# A nanobody against a 2-oxoacid:acceptor oxidoreductase

The target, from a Syntrophomonadaceae 2-oxoacid:acceptor oxidoreductase and possibly a single domain of it: MARGVVTFSSDRCKACGLCILFCPKQIMGFDKTSINILGYHPVSLVKPEDCNGCGICAVMCPDLVIEVGRE

The starting nanobody: QVQLQESGGGLVQPGGSLRLSCAASGSTSSRNAMGWYRQTPGNQRELVATILDETRILYADSLKGRFTISRENAENTVYLQMNSLKPEDTAIYYCKYVELDSDDRLLAYWGQGTQVTVSS

Predicted complex (target, then binder):
Amino acid sequence: MARGVVTFSSDRCKACGLCILFCPKQIMGFDKTSINILGYHPVSLVKPEDCNGCGICAVMCPDLVIEVGRE
Amino acid sequence: QVQLQESGGGLVQPGGSLRLSCAASGSTSSRNAMGWYRQTPGNQRELVATILDETRILYADSLKGRFTISRENAENTVYLQMNSLKPEDTAIYYCKYVELDSDDRLLAYWGQGTQVTVSS
Repeated sequence: MARGVVTFSSDRCKACGLCILFCPKQIMGFDKTSINILGYHPVSLVKPEDCNGCGICAVMCPDLVIEVGRE
Repeated sequence: QVQLQESGGGLVQPGGSLRLSCAASGSTSSRNAMGWYRQTPGNQRELVATILDETRILYADSLKGRFTISRENAENTVYLQMNSLKPEDTAIYYCKYVELDSDDRLLAYWGQGTQVTVSS
């Protein structure tokens, strides 16, 4: 079973929202329960079970927050 | 509330071209992206292209080189130029508008769909 696995370097996130807007599965959002070292609510994967590993979020991120693989 | 008005579909011969357009109106957010999806009977909608602005554009891998998405910033209008059309491009094409609102919630809106038919 191949599904996407996403790793976040959350302390780099500036909350620009590009990955959220471009995710075709609409499964990303801001983590309102945490604040990173830069003072932002970082991006997270809200519904990780629906990730297909397409990598679009990593391509869109200007701050190199996101790595995508498959398991 | 956001309303989407689509136009430009129709019947075309293989090798031909069509230009789809979609205009978003209503209470739009400055943090938004627009794009196109397509759907054939019995299948899920698939991504065609998404655009934020002229520097932030994404295309589905399977369509490379034949379709171009563009956007009029001042009017929240997106266009899809479809060239070298093939019968397998026959589908209902849906405009999508997605935004982050002031509470950072993701909201998505879909157009009614426009039929594109490429005759064999």

Residues are numbered sequentially along each chain, without an antibody scheme. The site is largely hydrophobic, with target L18, I20, L21, F22, I56, V59 and M60 in helices, F30 in a strand, and G17, P24, Q26 and K32 in loops.

In the starting nanobody, CDR2 residues T50, L52, R56 and L58 together cover target L18, F22 and I56. CDR3 residues V98, L100, D104 and L106 lie across target G17, I20, L21, Q26, F30 and K32. Binder K96 hydrogen-bonds to target Q26, and binder D103 makes a backbone hydrogen bond with target K32.

Each step mutates the parent, meaning the best design so far, and is judged against it. All structures and effects on binding are computational estimates that no experiment has checked.

## CDR2 at the target's L18 and F22

The run opens with R56T, which is expected to hurt badly. The binder's arginine lies against target L18, and with threonine there the complex cannot be modeled reliably. That lone contact does not explain so large an effect. The starting design remains the parent.

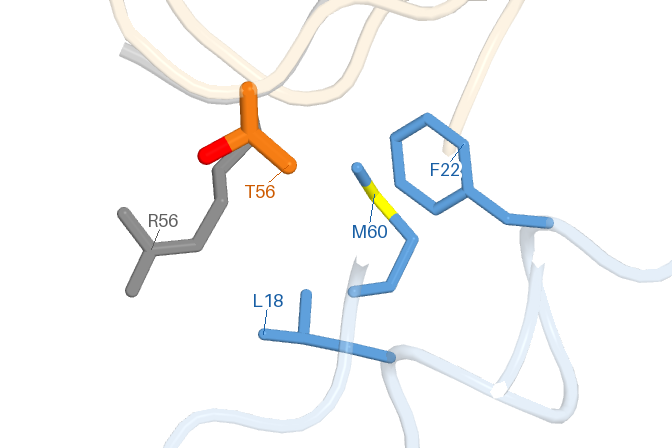
R56T laid onto the parent's pose near target L18, F22 and M60, with the old side chain gray, the new one orange and target residues blue. The close-ups each come from a single predicted structure, whose polar contacts are dashed; some don't hold up in repeat predictions, and the text doesn't count them.

L52Y gives a predicted gain. The leucine touches target L18 and F22, and the tyrosine keeps both while reaching L21, probably because a broad ring covers more of this hydrophobic helix. CDR3 adjusts too: L100 picks up target I20 and D104 forms a salt bridge with target K32, while D103 loses its backbone hydrogen bond. This variant becomes the parent.

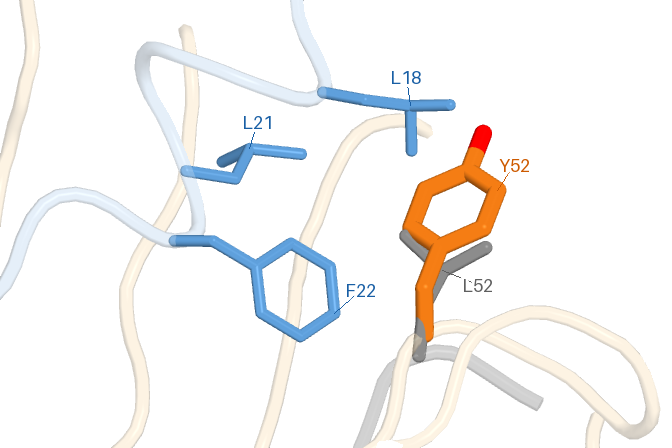
L52Y beside target L18, L21 and F22.

## CDR1, CDR3 and the edges of the site

N32W+L58R+L106M brings a large predicted loss and is dropped. In the parent, binder N32 grazes target L21, L58 rests on target F22, I56 and M60, and L106 meets target I20 and Q26. The variant has no dependable pose. A charge in the greasy patch around binder position 58 is a plausible cause, but the three mutations cannot be separated.

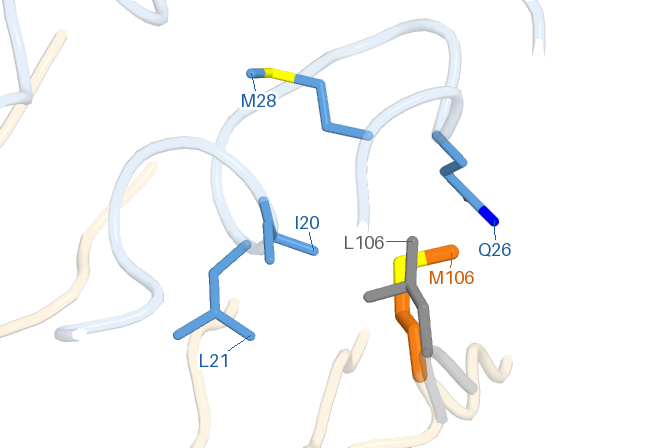
L106M laid onto the parent's pose, with target I20, L21, Q26 and M28.

With D103E, predicted binding is essentially unchanged. Aspartate and glutamate both only brush target K32, so lengthening the acid seems to buy nothing, and the parent keeps D103.

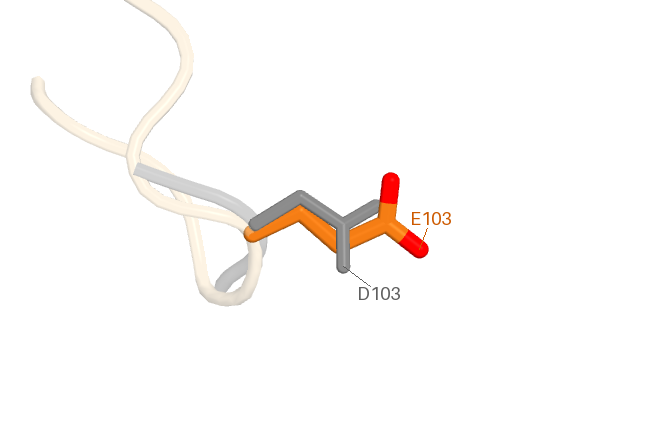
D103E, with no target residue near enough to be drawn.

N32E is expected to hurt. The binder's glutamate skims target L21 just as the asparagine does, so the contacts offer no clear explanation. A charge beside a leucine may cost some solvation without finding a partner. The asparagine stays.

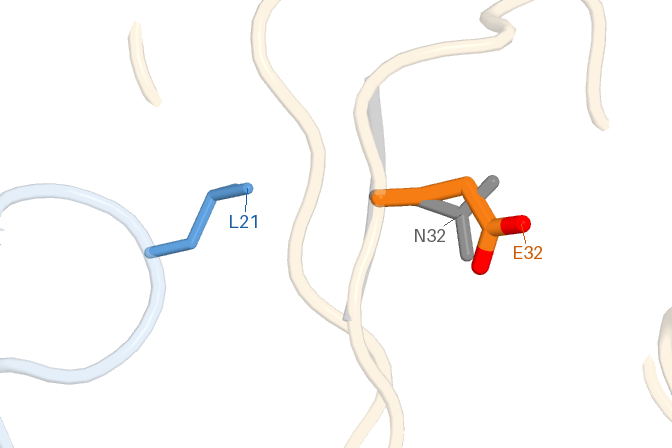
N32E next to target L21.

## The hydrophobic face from L21 to M60

The next step, R56T+L58W+E99Q, is expected to help. Binder W58 keeps the leucine's contacts with target F22, I56 and M60 and adds V59. Binder T56 touches target L18 and F22, as the arginine does in this parent, and position 99 stays at the fringe of target L21.

The wider reach of the indole is an attractive explanation, though this step isolates none of the mutations. R56T, so costly in the starting design, is tolerated in this company. All three carry forward in the new parent.

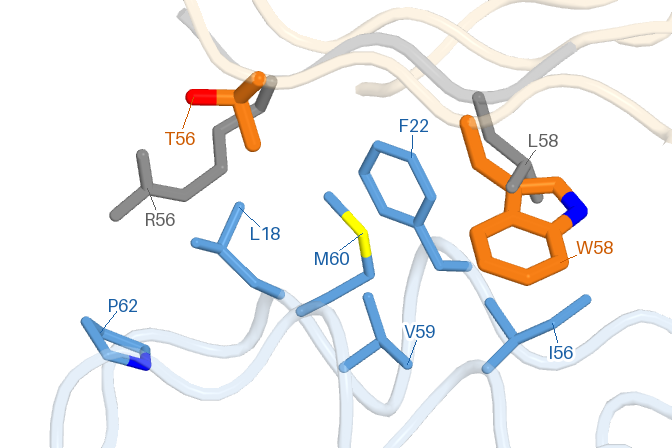
L58W and R56T with target L18, F22, I56, V59, M60 and P62.

A33F produces a large predicted loss and is discarded. The alanine in CDR1 sits just within reach of target L21 and F22, and the phenylalanine variant finds no convincing placement. What looks like a gap to fill is probably too tight for a ring.

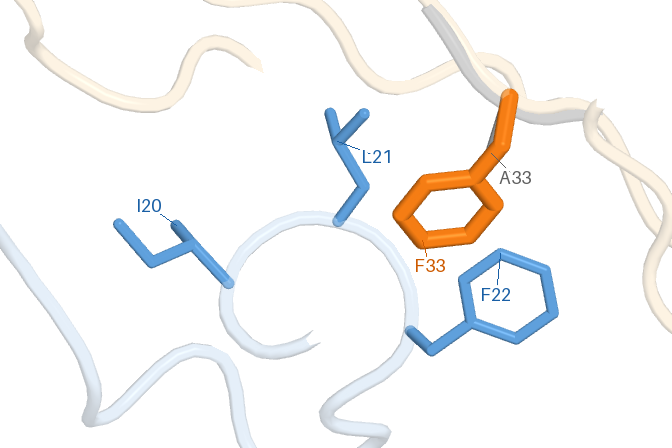
A33F laid onto the parent's pose, near target I20, L21 and F22.

For V98M, the result is a predicted gain. The valine lies against target L21, whereas the longer, flexible methionine meets target Q26. Elsewhere, framework Y37 settles onto target P24, binder T56 reaches target M60, and D103 recovers its backbone hydrogen bond with target K32. Binder D104 loses both its packing and its salt bridge with that lysine.

The benefit may therefore come from a small reseating of the whole nanobody, and it comes despite the lost ion pair. M98 joins the parent.

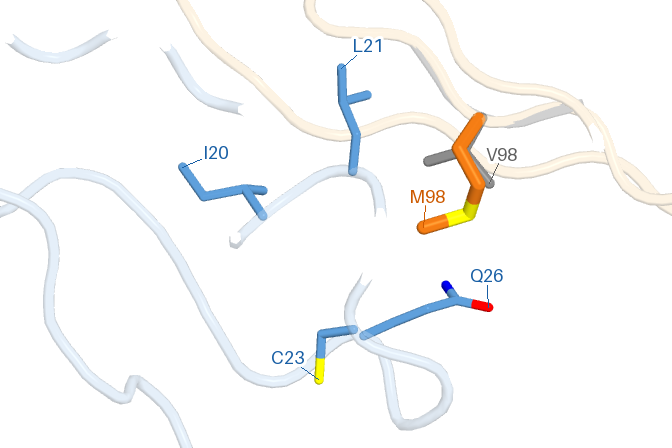
V98M among target I20, L21, C23 and Q26.

I57L makes no appreciable difference to predicted binding. Either isomer is only marginally in touch with target F22 and M60, which suggests that binder position 57 contributes little directly. Neighboring T56 loses its contact with target M60 at no evident cost. The parent is unchanged.

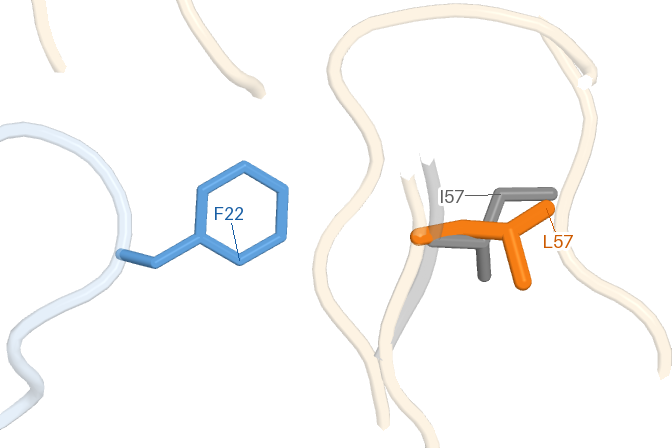
I57L near target F22.

Y52N is expected to hurt severely. The parent's tyrosine spans target L18, L21 and F22, and with asparagine no credible complex emerges. Tyrosine, leucine and asparagine fall in an order consistent with a need for broad nonpolar surface here, which a short amide cannot supply. Y52 is retained.

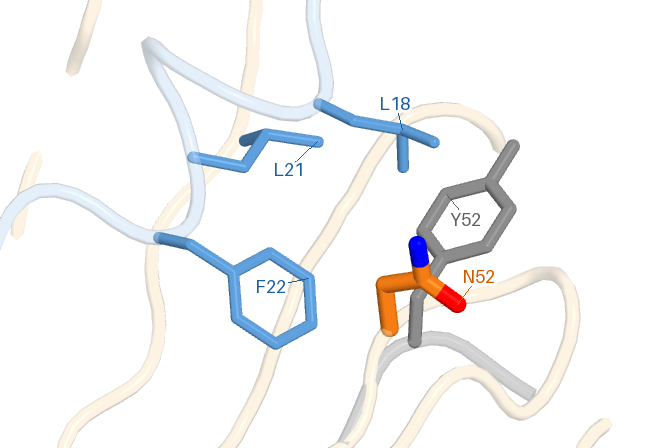
Y52N laid onto the parent's pose, facing target L18, L21 and F22.

## CDR3 beside I20 and Q26

L106W leads to a large predicted loss. The binder's leucine fits against target I20 and Q26, while the tryptophan variant cannot be placed with confidence. The indole may simply be too big for this spot, and the leucine stays.

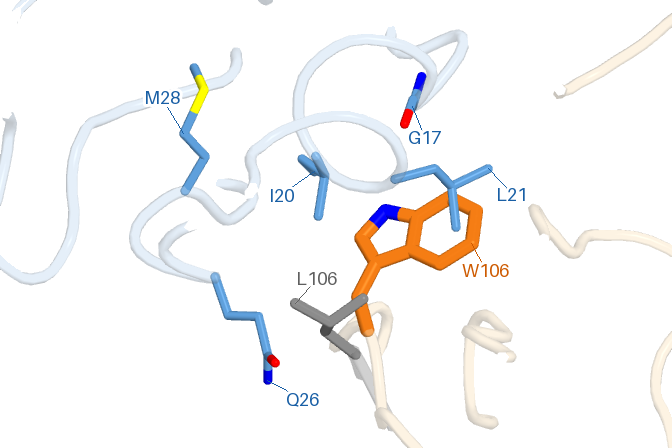
L106W laid onto the parent's pose, with target G17, I20, L21, Q26 and M28.

## Around F22 and across the loops

N32G+T50L+D103P is expected to hurt a great deal and is set aside. Binder G32 has no consistent target contact, L50 touches target F22 as the threonine does, and P103 trades the backbone hydrogen bond with target K32 for contact with F30. Proline lacks an amide hydrogen and restricts the backbone, either of which could matter.

Binder A33 and D104 gain packing against target L21 and K32, respectively. However, Y37 leaves target P24, T56 leaves target F22, and K96 no longer packs against target Q26. The changes are too widespread to pin on one mutation.

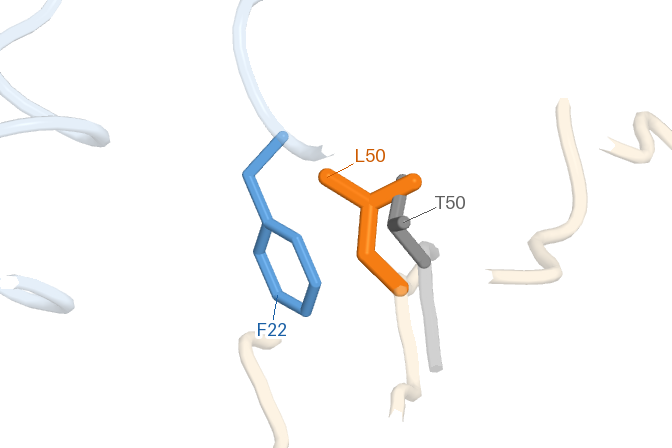
T50L against target F22.

A33I+T55G+W58A also registers a large predicted loss, so the parent stands. No trustworthy pose remains to inspect. Alanine removes the ring that covers target F22, I56, V59 and M60, and isoleucine may crowd binder position 33, as phenylalanine seemed to. Binder T55 has no regular target contact, although glycine could loosen CDR2. Any of these might contribute.

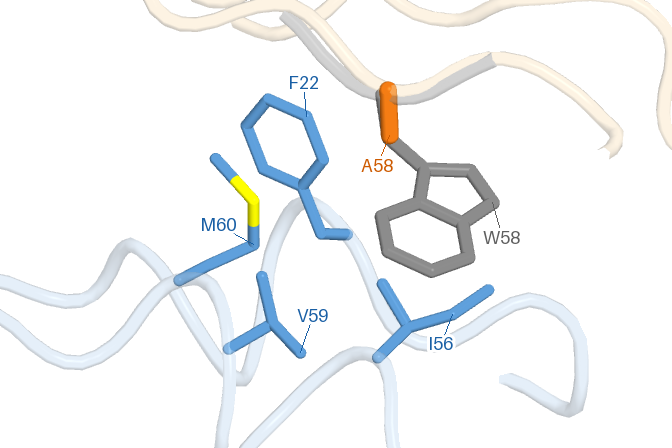
W58A laid onto the parent's pose, opposite target F22, I56, V59 and M60.

With T50Y+T56I+L106T, the predicted loss is again large. Binder Y50 still touches only target F22, the isoleucine at binder position 56 keeps target L18 but gives up F22 and M60, and T106 retreats to the margins of target I20 and Q26. Framework Y37 comes off target P24. The salt bridge from binder D104 to target K32 returns without rescuing the design. Thinner packing is a reasonable reading, though the individual shares are unknown, and none of the three is kept.

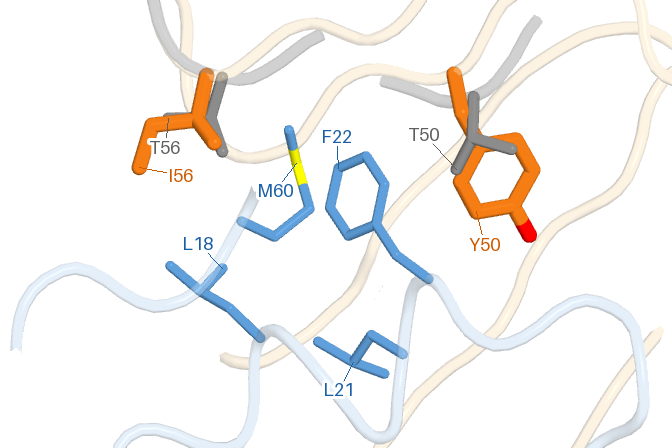
T56I and T50Y with target L18, L21, F22 and M60.

The reversion T56R leaves predicted binding about level. The arginine contacts only target L18, where the threonine also reaches F22 and M60, and binder Y37 loses target P24. These extra contacts appear dispensable. The result also suggests that the earlier gain from R56T+L58W+E99Q owes more to W58, Q99 or both than to the threonine. The parent keeps T56.

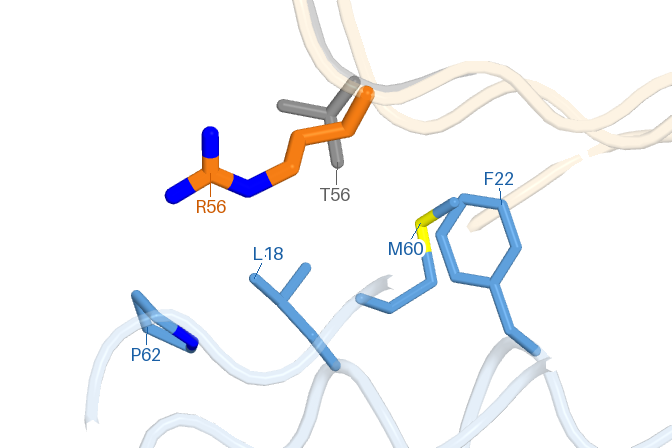
T56R near target L18, F22, M60 and P62.

W58E+M98L+Q99G is expected to hurt heavily, and it is not adopted. The model yields no settled binding mode. In the parent, W58 covers target F22, I56, V59 and M60, M98 meets target Q26, and Q99 skims target L21. A carboxylate is a poor chemical match for the tryptophan's patch, but the changed side-chain shape at 98 and a more flexible CDR3 backbone could also be responsible.

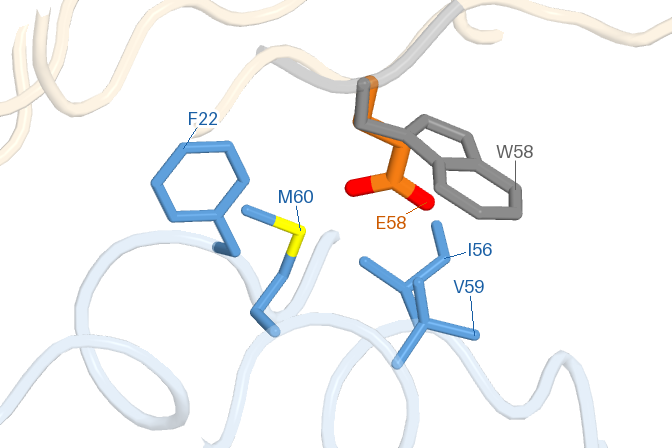
W58E laid onto the parent's pose, with target F22, I56, V59 and M60.

## The complete interface

The best design carries L52Y+R56T+L58W+V98M+E99Q. It shows a large predicted gain over the starting nanobody, and its interface is modeled with confidence.

Its sequence: QVQLQESGGGLVQPGGSLRLSCAASGSTSSRNAMGWYRQTPGNQRELVATIYDETTIWYADSLKGRFTISRENAENTVYLQMNSLKPEDTAIYYCKYMQLDSDDRLLAYWGQGTQVTVSS

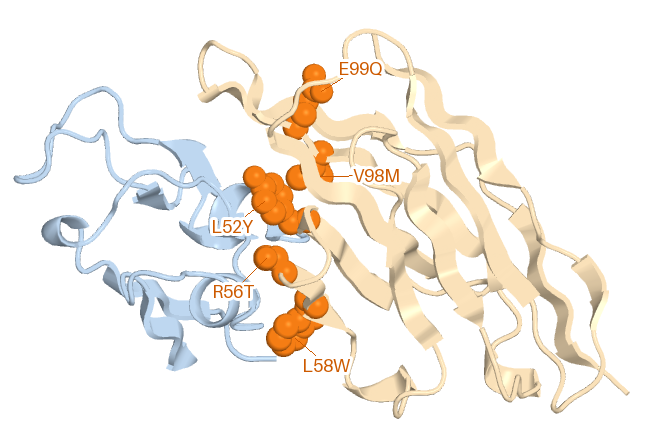
The whole final complex, with the target pale blue, the binder pale orange and side chains that differ from the start as orange spheres.

The predictions favor a binder that covers the target's hydrophobic helices with aromatic side chains from CDR2. Tyrosine at binder position 52, across target L18, L21 and F22, has the most direct support. Tryptophan at 58 suits target F22, I56, V59 and M60, although it is never tested alone. Every variant with a charged or tiny residue at 58 fares much worse, always alongside other mutations.

In CDR3, the models favor methionine at 98 beside target Q26 and a medium-sized leucine at 106 against target I20 and Q26. Binder K96 supplies a hydrogen bond to target Q26, and L100 covers target G17, L21 and F30, but neither is varied, so their importance is inferred from contacts alone. The salt bridge to target K32 appears optional.

Binder position 57 accepts isoleucine or leucine, 103 accepts either acid, and 56 accepts threonine or arginine once the other retained mutations are present. The predictions argue against a short polar residue at 52, a large ring at 33 or 106, and glutamate at 32. They also favor keeping the small threonine at 50, with the caution that its larger replacements appear only in combinations.